Designing a minibinder against MntR

The target is the transcriptional regulator MntR.

Target sequence: MIHESGEDYLETILLLQNETGSVRSIDIARKLGYTKASISRAMSILKKSEYIVIDGEGQIILTEKGLHKAKDVYERHQLITTYLVSALGVSMETASEDACRIEHVISEESFEKIKKYVNSL

Starting binder sequence: SEAARRRALRQALILLIMLKRELRRAGGDKAAERRQIRAFMRVVELRYSRETRKILRRLVRRYLRSQ

Computed backbone of the complex, before any changes:
């Protein structure tokens, strides 16, 4: 089980992979504004937990486990953000920040209701 | 893939609806409107896929021309 910050890193890796086709630690550091040391520690944890592998050129590659988790985190953030904006009138900036906090603590029952609402739009 | 493209289109359409609602609630002038669009798009750039962003930019341009 990885920390909530590890889930945010997986989402970021997925987005960068889709944009450029390759991901290195520097790409993650630039997108998130974090230090290289922090990214290195986070990647070590994700590798040990089998969410990523790092090839001989330093490329970060999502495993099947990592890809599944990254897609799940990405979807949850998007659905919660949409709900906060569309149902409650929260600004996009605030909703996205709040969604990052909510997605890690919300019950499955509440999330399924949010998903149903958003899917009806 | 075709499935990924369809998901990106649906997502971009929802984002456009969300943006339009924010703009109507603010009721501001054109400069305020541009600031709101920029703030909205900053979040989209950080959190949404490249395909969704590309589609949304086209939709926003079309919407603004139709005003």
């Amino acid at each position: 089980m990885i920390h909530e910050s590890g889930e945010d890193y997986l989402e970021t890796i997925l987005l960068l992979q889709n944009e450029t086709g390759s991901v290195r630690s520097i790409d993650i550091a630039r997108k998130l504004g974090y230090t290289k040391a922090s990214i290195s520690r986070a990647m070590s944890i994700l590798k040990k937990s089998e969410y990523i592998v790092i090839d001989g050129e330093g490329q970060i590659i999502l495993t099947e486990k990592g890809l599944h988790k990254a897609k799940d985190v990405y979807e949850r953030h998007q659905l919660i953000t949409t709900y906060l904006v569309s149902a409650l009138g929260v600004s996009m900036e605030t909703a996205s920040e709040d969604a990052c906090r909510i997605e890690h603590v919300i019950s499955e029952e509440s999330f399924e209701k949010i998903k149903k609402y958003v899917n009806s739009l | 893939s075709e499935a990924a493209r369809r998901r990106a289109l649906r997502q971009a359409l929802i984002l456009l609806i969300m943006l339009k609602r924010e703009l109507r609630r603010a009721g501001g002038d054109k400069a305020a409107e541009r600031r709101q669009i920029r703030a909205f798009m900053r979040v989209v750039e950080l959190r949404y896929s490249r395909e969704t962003r590309k589609i949304l930019r086209r939709l926003v341009r079309r919407y603004l021309r139709s005003q």

All structures and binding outcomes here are predictions from computed models of the interface, with nothing measured.

1. The replacement p.Ile17Arg, in the binder's first helix, is predicted to strengthen binding. Isoleucine has no lasting contact with the target, whereas the longer arginine just reaches target Leu121. Binder Ser49 meanwhile loses its backbone hydrogen bond to target Tyr74, so the contacts offer little explanation for the gain. This variant becomes the current lead.

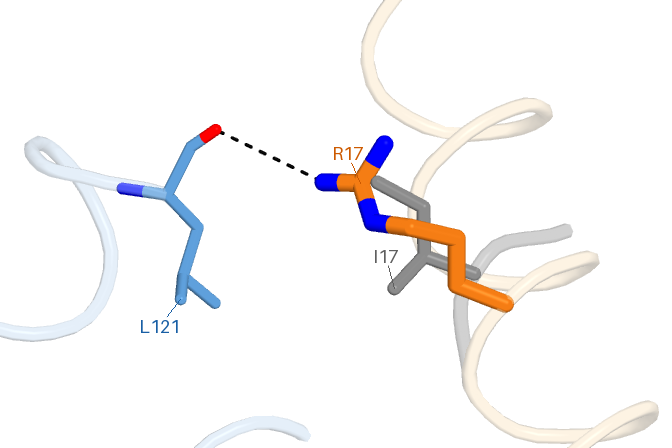
The p.Ile17Arg site beside target Leu121, with the old side chain gray, the new one orange and the target blue. Only one of the repeated predictions is pictured each time, with dashes for its possible hydrogen bonds; the text goes by what most predictions agree on, which may be fewer bonds.

2. With p.Ile14Asn + p.Leu15Phe + p.Ala39His, spanning the first two helices, the binder comes out far behind in the prediction. In the current lead, Ile14 rests against target Leu121, Leu15 grazes target Met92, and Ala39 meets target Glu93. The variant cannot be placed reliably on the target. Lost hydrophobic contact or added bulk could be responsible, but no replacement can be singled out.

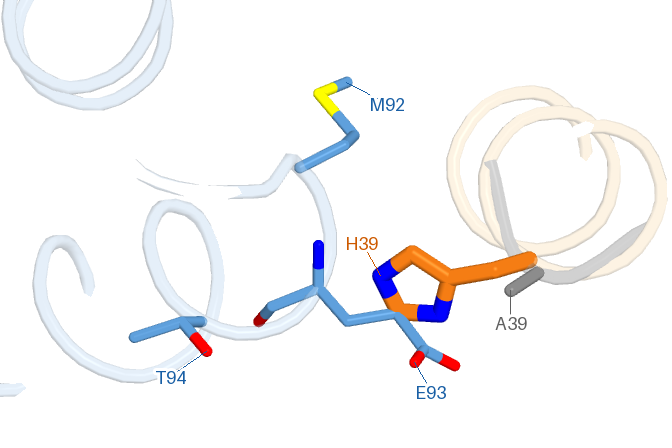
The p.Ala39His site near target Met92, Glu93 and Thr94, with the variant overlaid on the earlier pose.

3. The combination p.Glu22Lys + p.Arg47Phe + p.Arg50Glu, one in each helix, is expected to reduce affinity greatly. Binder Glu22 had hydrogen-bonded to the backbone of target Met92, Arg47 had formed salt bridges with target Asp8 and Glu11, and Arg50 had lain against target Glu19. No dependable bound arrangement emerges. Removing positive charge beside these target acids is a plausible cause, though the individual effects are unresolved.

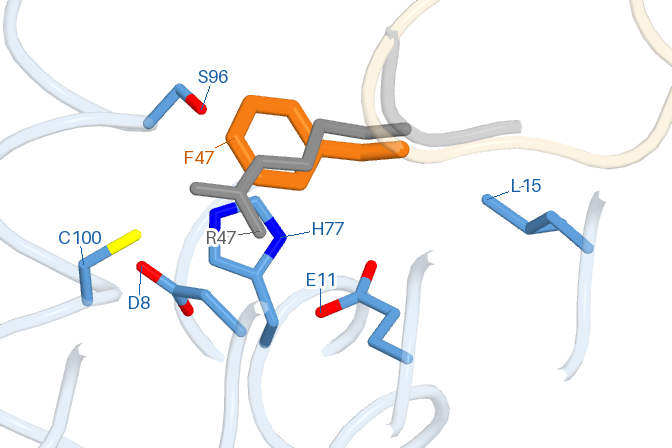
The p.Arg47Phe site near target Asp8, Glu11 and His77, with the variant overlaid on the earlier pose.

4. Together, p.Arg10Leu + p.Ile14Val + p.Ala39Leu are predicted to weaken binding. In the first helix, Leu10 cannot reproduce arginine's hydrogen bond to the backbone of target Asn119, and the shorter Val14 gives up target Leu121, only brushing target Thr82. In the second, Leu39 makes less contact with target Glu93 than alanine does. The losses may add up, and the current lead stands.

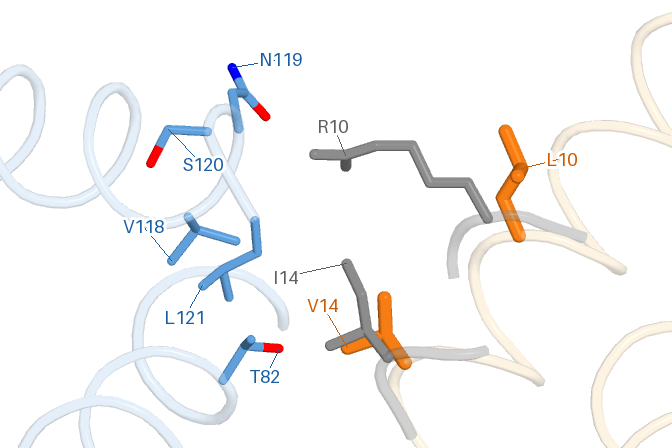
The p.Arg10Leu and p.Ile14Val sites near target Thr82, Asn119 and Leu121.

5. On its own, p.Arg47Leu at the end of the second helix comes out behind in the prediction. Leucine keeps the contact with target His77 and the backbone hydrogen bond to target Gln78, and adds one to target Tyr74. However, the salt bridges to target Asp8 and Glu11 vanish, and binder Tyr48 leaves target Met92. This acidic patch appears to need a positive partner, so arginine stays.

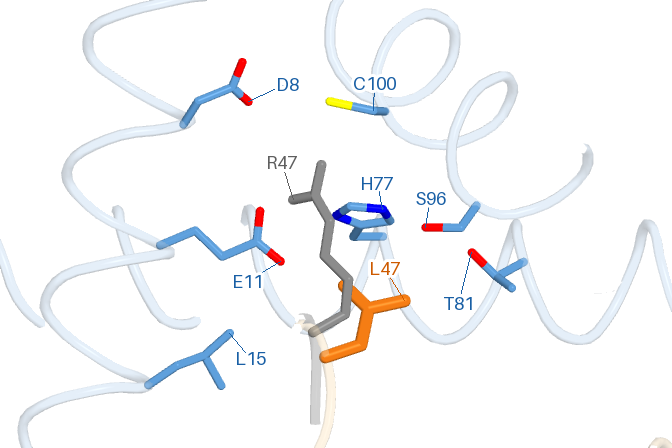
The p.Arg47Leu site near target Asp8, Glu11 and His77.

6. Reduced affinity is expected for p.Met18Leu in the first helix. Methionine lies against target Thr82, Val85 and Met92. Leucine keeps Thr82 and Val85 but trades Met92 for Ser86, while binder Ile14 parts from target Leu121. Although both side chains are hydrophobic, the flexible, unbranched methionine probably fits this surface better, and it is retained.

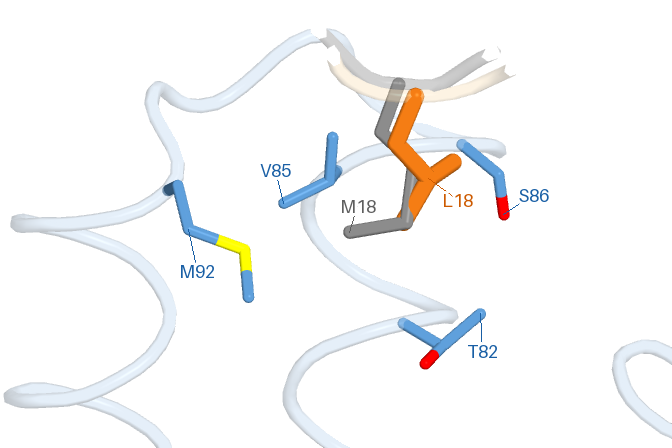
The p.Met18Leu site among target Thr82, Val85, Ser86 and Met92.

7. The replacement p.Arg50His, at the start of the third helix, leaves predicted binding about the same. Histidine sits against target Glu19 as arginine does, and binder Ser49 regains its backbone hydrogen bond to target Tyr74. A full positive charge seems dispensable here, but the current lead is not displaced.

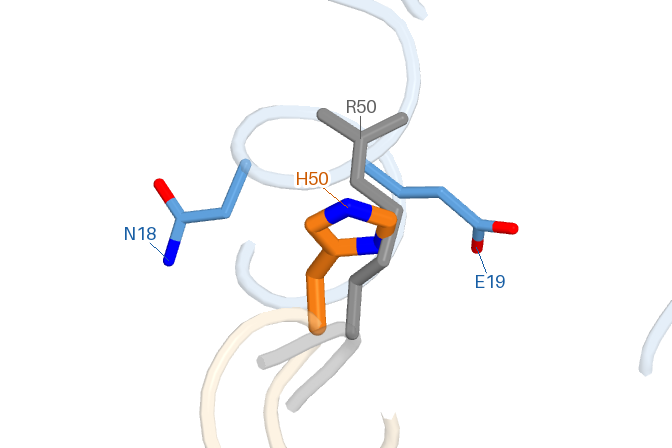
The p.Arg50His site beside target Asn18 and Glu19.

8. For p.Ala39Gly in the second helix, the prediction is essentially unchanged. Removing the methyl group reduces the contact with target Glu93 to a light touch, which suggests that this contact contributes little. Alanine, generally the better helix former, remains in place.

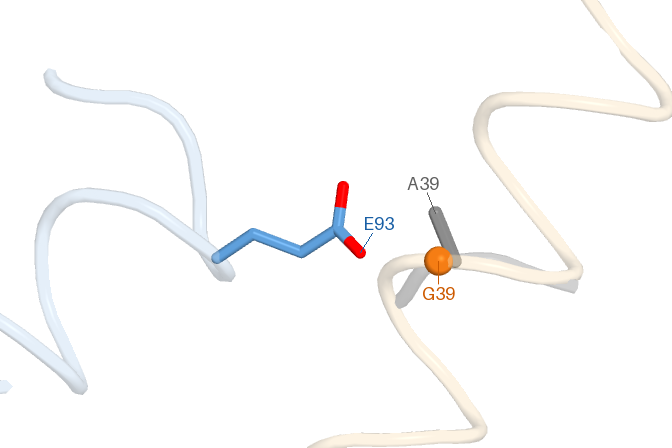
The p.Ala39Gly site opposite target Glu93.

9. In the loop between the second and third helices, p.Ser49Phe is expected to enhance affinity. Serine only skims target Leu15 and Tyr74, whereas phenylalanine nestles against target Leu14, Leu15, Asn18 and Tyr74 and hydrogen-bonds to Tyr74 through its backbone. Binder residues 47, 48 and 50 gain hydrogen bonds to target His77, Gln78 and Asn18, respectively. Covering this largely hydrophobic patch probably outweighs the losses, which include the links from binder Gln11 to target Gln78 and binder Arg47 to target Asp8. The variant becomes the current lead.

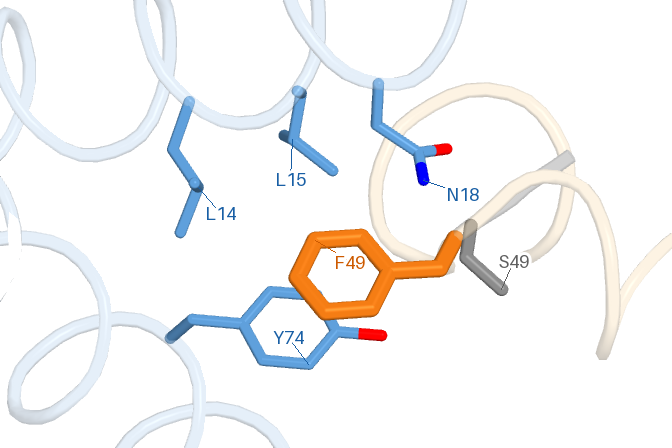
The p.Ser49Phe site among target Leu14, Leu15, Asn18 and Tyr74.

10. Changing the loop and the next residue with p.Tyr48Lys + p.Phe49Met + p.Arg50Phe is predicted to weaken binding severely. Binder Tyr48 had contacted target Gln78 and Met92, Phe49 had covered the patch around target Leu15, and Arg50 had hydrogen-bonded to target Asn18 and Glu19. The variant's position on the target is too uncertain to interpret. Losing both loop rings may be the cause, although the three effects cannot be separated.

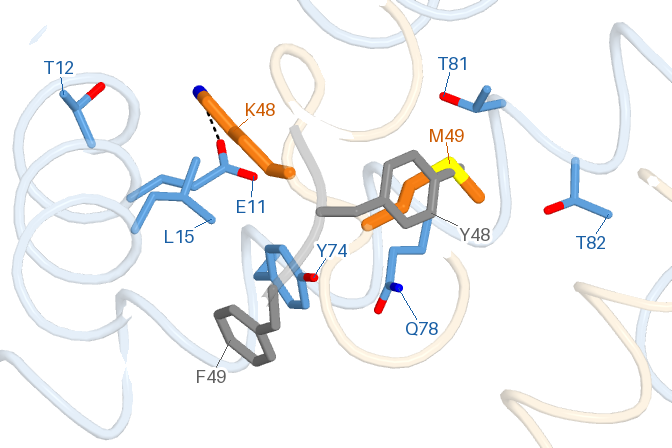
The p.Tyr48Lys and p.Phe49Met sites near target Leu15, Tyr74 and Gln78.

11. The set p.Gln11Glu + p.Arg21Gln + p.Arg47Lys comes out ahead in the prediction. In the binder's first helix, Glu11 lies against target Tyr74 and hydrogen-bonds to it, where glutamine had no stable partner. Binder Gln21 exchanges arginine's faint touch on target Ser86 for a hydrogen bond to the backbone of target Val85. Binder Lys47 preserves the salt bridge to target Glu11 and still rests on target His77, though without the hydrogen bond. Binder Arg17 also settles against target Leu121. The credit belongs to the set, and all three enter the current lead.

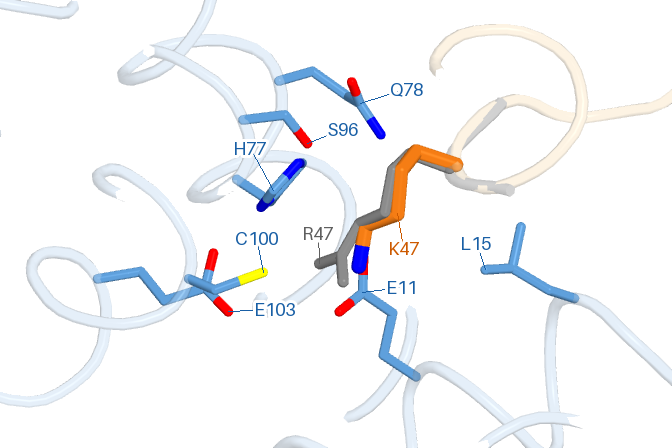
The p.Arg47Lys site near target Glu11, His77 and Gln78.

12. Reversing a charge early in the first helix with p.Arg7Glu makes little difference to predicted affinity. Arginine is only loosely near target Tyr74 and Glu75, and glutamate finds no regular partner. Binder Arg10 loses its hydrogen bond to target Asn119, and binder Glu11 fits less closely against target Tyr74. Position 7 appears peripheral, and the replacement is not kept.

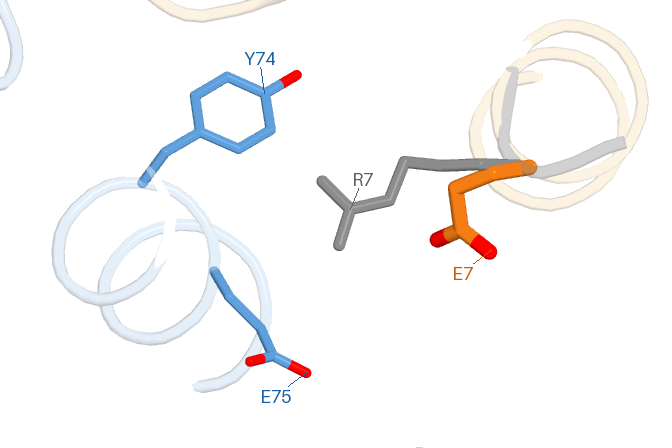
The p.Arg7Glu site near target Tyr74 and Glu75.

13. The conservative p.Ile14Leu, also in the first helix, comes out level in the prediction. Binder Ile14 now only brushes target Thr82. Leucine reaches target Leu121, but binder Arg17 loses its own contact there. One contact seems simply to substitute for the other, and isoleucine stays.

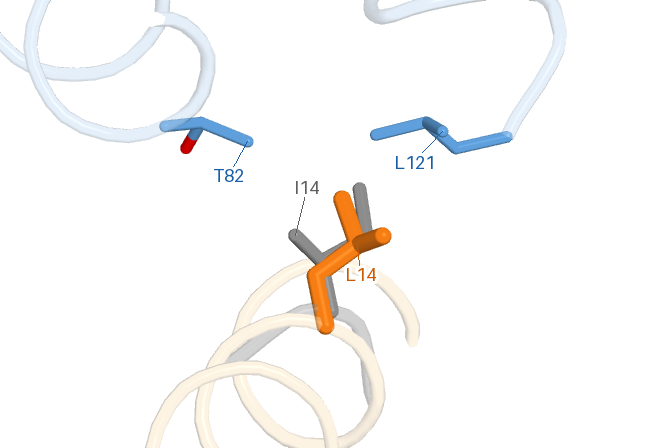
The p.Ile14Leu site near target Thr82 and Leu121.

14. The combination p.Glu11Lys + p.Leu46Phe + p.Phe49Trp is expected to reduce affinity. Binder Lys11 leaves target Tyr74 for a salt bridge to target Glu75 and a hydrogen bond to target Gln78. In the second helix, Phe46 engages target Lys31 more fully than leucine does, while Trp49 in the loop loses target Leu15. Binder Lys47 and Tyr48 both lose their hydrogen bonds to target Gln78. The larger rings may unsettle the loop, but no replacement is tested alone, and none is kept.

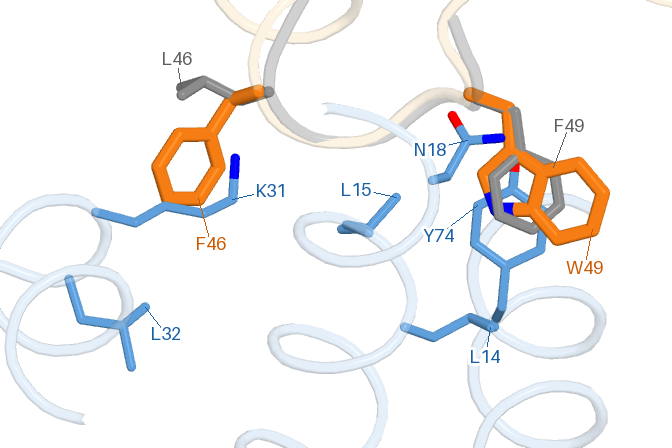
The p.Phe49Trp and p.Leu46Phe sites near target Leu14, Leu15, Asn18, Lys31 and Tyr74.

15. The single loop replacement p.Tyr48Leu falls far behind in the prediction. Tyrosine hydrogen-bonds to target Gln78 and lies against both Gln78 and Met92, whereas leucine only grazes target Leu15, Tyr74 and Gln78. Other contacts shift, and a new salt bridge from binder Lys47 to target Glu103 does not compensate. The site apparently needs tyrosine's reach, broad ring or hydroxyl group, none of which leucine supplies.

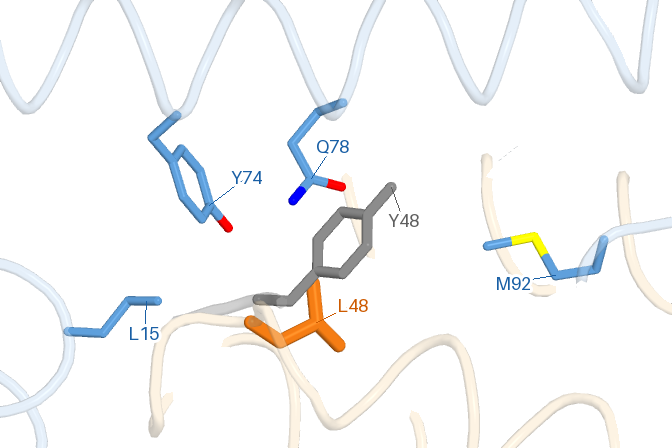
The p.Tyr48Leu site among target Leu15, Tyr74, Gln78 and Met92.

16. Weaker binding is predicted for p.Arg10Lys + p.Met18Gln + p.Leu46Ala. Binder Lys10 loses the hydrogen bond to target Asn119, and Ala46 touches target Leu15 and Lys31 as lightly as leucine does. Binder Gln18 gains hydrogen bonds to target Thr82 and Ser86 but loses target Met92, as leucine did in trial 6. That shared loss hints at position 18, although binder Glu11 and Arg17 lose contacts too. The current lead holds.

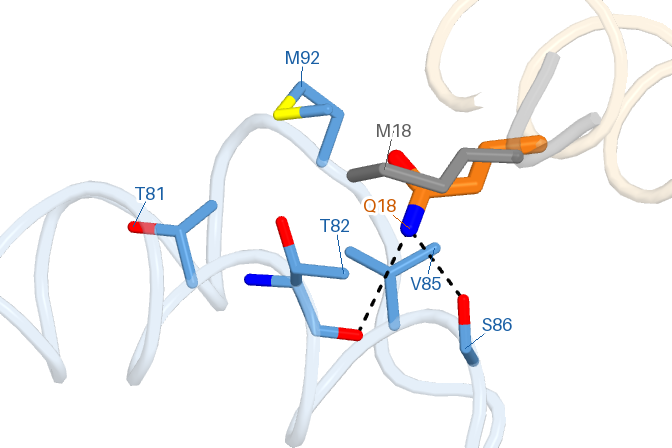
The p.Met18Gln site among target Thr82, Val85, Ser86 and Met92.

17. With p.Arg10Asn in the first helix, expected affinity is about unchanged. The shorter asparagine no longer hydrogen-bonds to the backbone of target Asn119, and binder Arg17 slips off target Leu121. Both contacts therefore seem minor, and the replacement is not adopted.

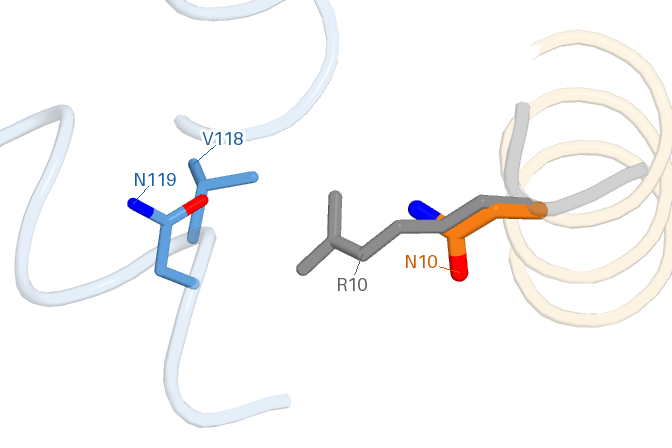
The p.Arg10Asn site near target Val118 and Asn119.

The best design is the one from trial 11, carrying p.Gln11Glu + p.Ile17Arg + p.Arg21Gln + p.Arg47Lys + p.Ser49Phe. It comes out far ahead of the starting binder in the prediction, and its interface is modeled with confidence.

Final binder sequence: SEAARRRALREALILLRMLKQELRRAGGDKAAERRQIRAFMRVVELKYFRETRKILRRLVRRYLRSQ

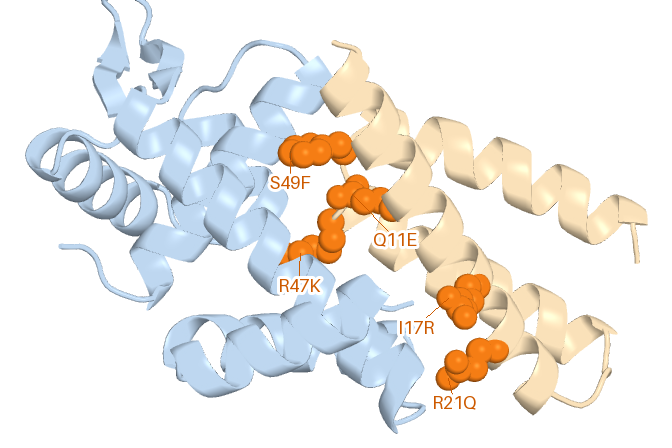
The final complex, with the target pale blue, the binder pale orange and side chains that differ from the start shown as orange spheres.

The predictions favor an interface built around binder positions 47 to 49 and 18. Position 47 suits a positive side chain facing target Glu11, position 48 a tyrosine spanning target Gln78 and Met92, and position 49 a phenylalanine covering target Leu14, Leu15, Asn18 and Tyr74. Position 18 does best with methionine against target Thr82, Val85 and Met92. Arginine at 17 is favored for less clear reasons, and glutamate at 11 and glutamine at 21 are supported only together with Lys47. Binder positions 7, 10, 14, 39 and 50 each tolerate the single replacement tried. The predictions argue against leucine at 18, 47 or especially 48, and suggest caution over removing both loop rings or stripping positive charge from opposite the target's acidic residues.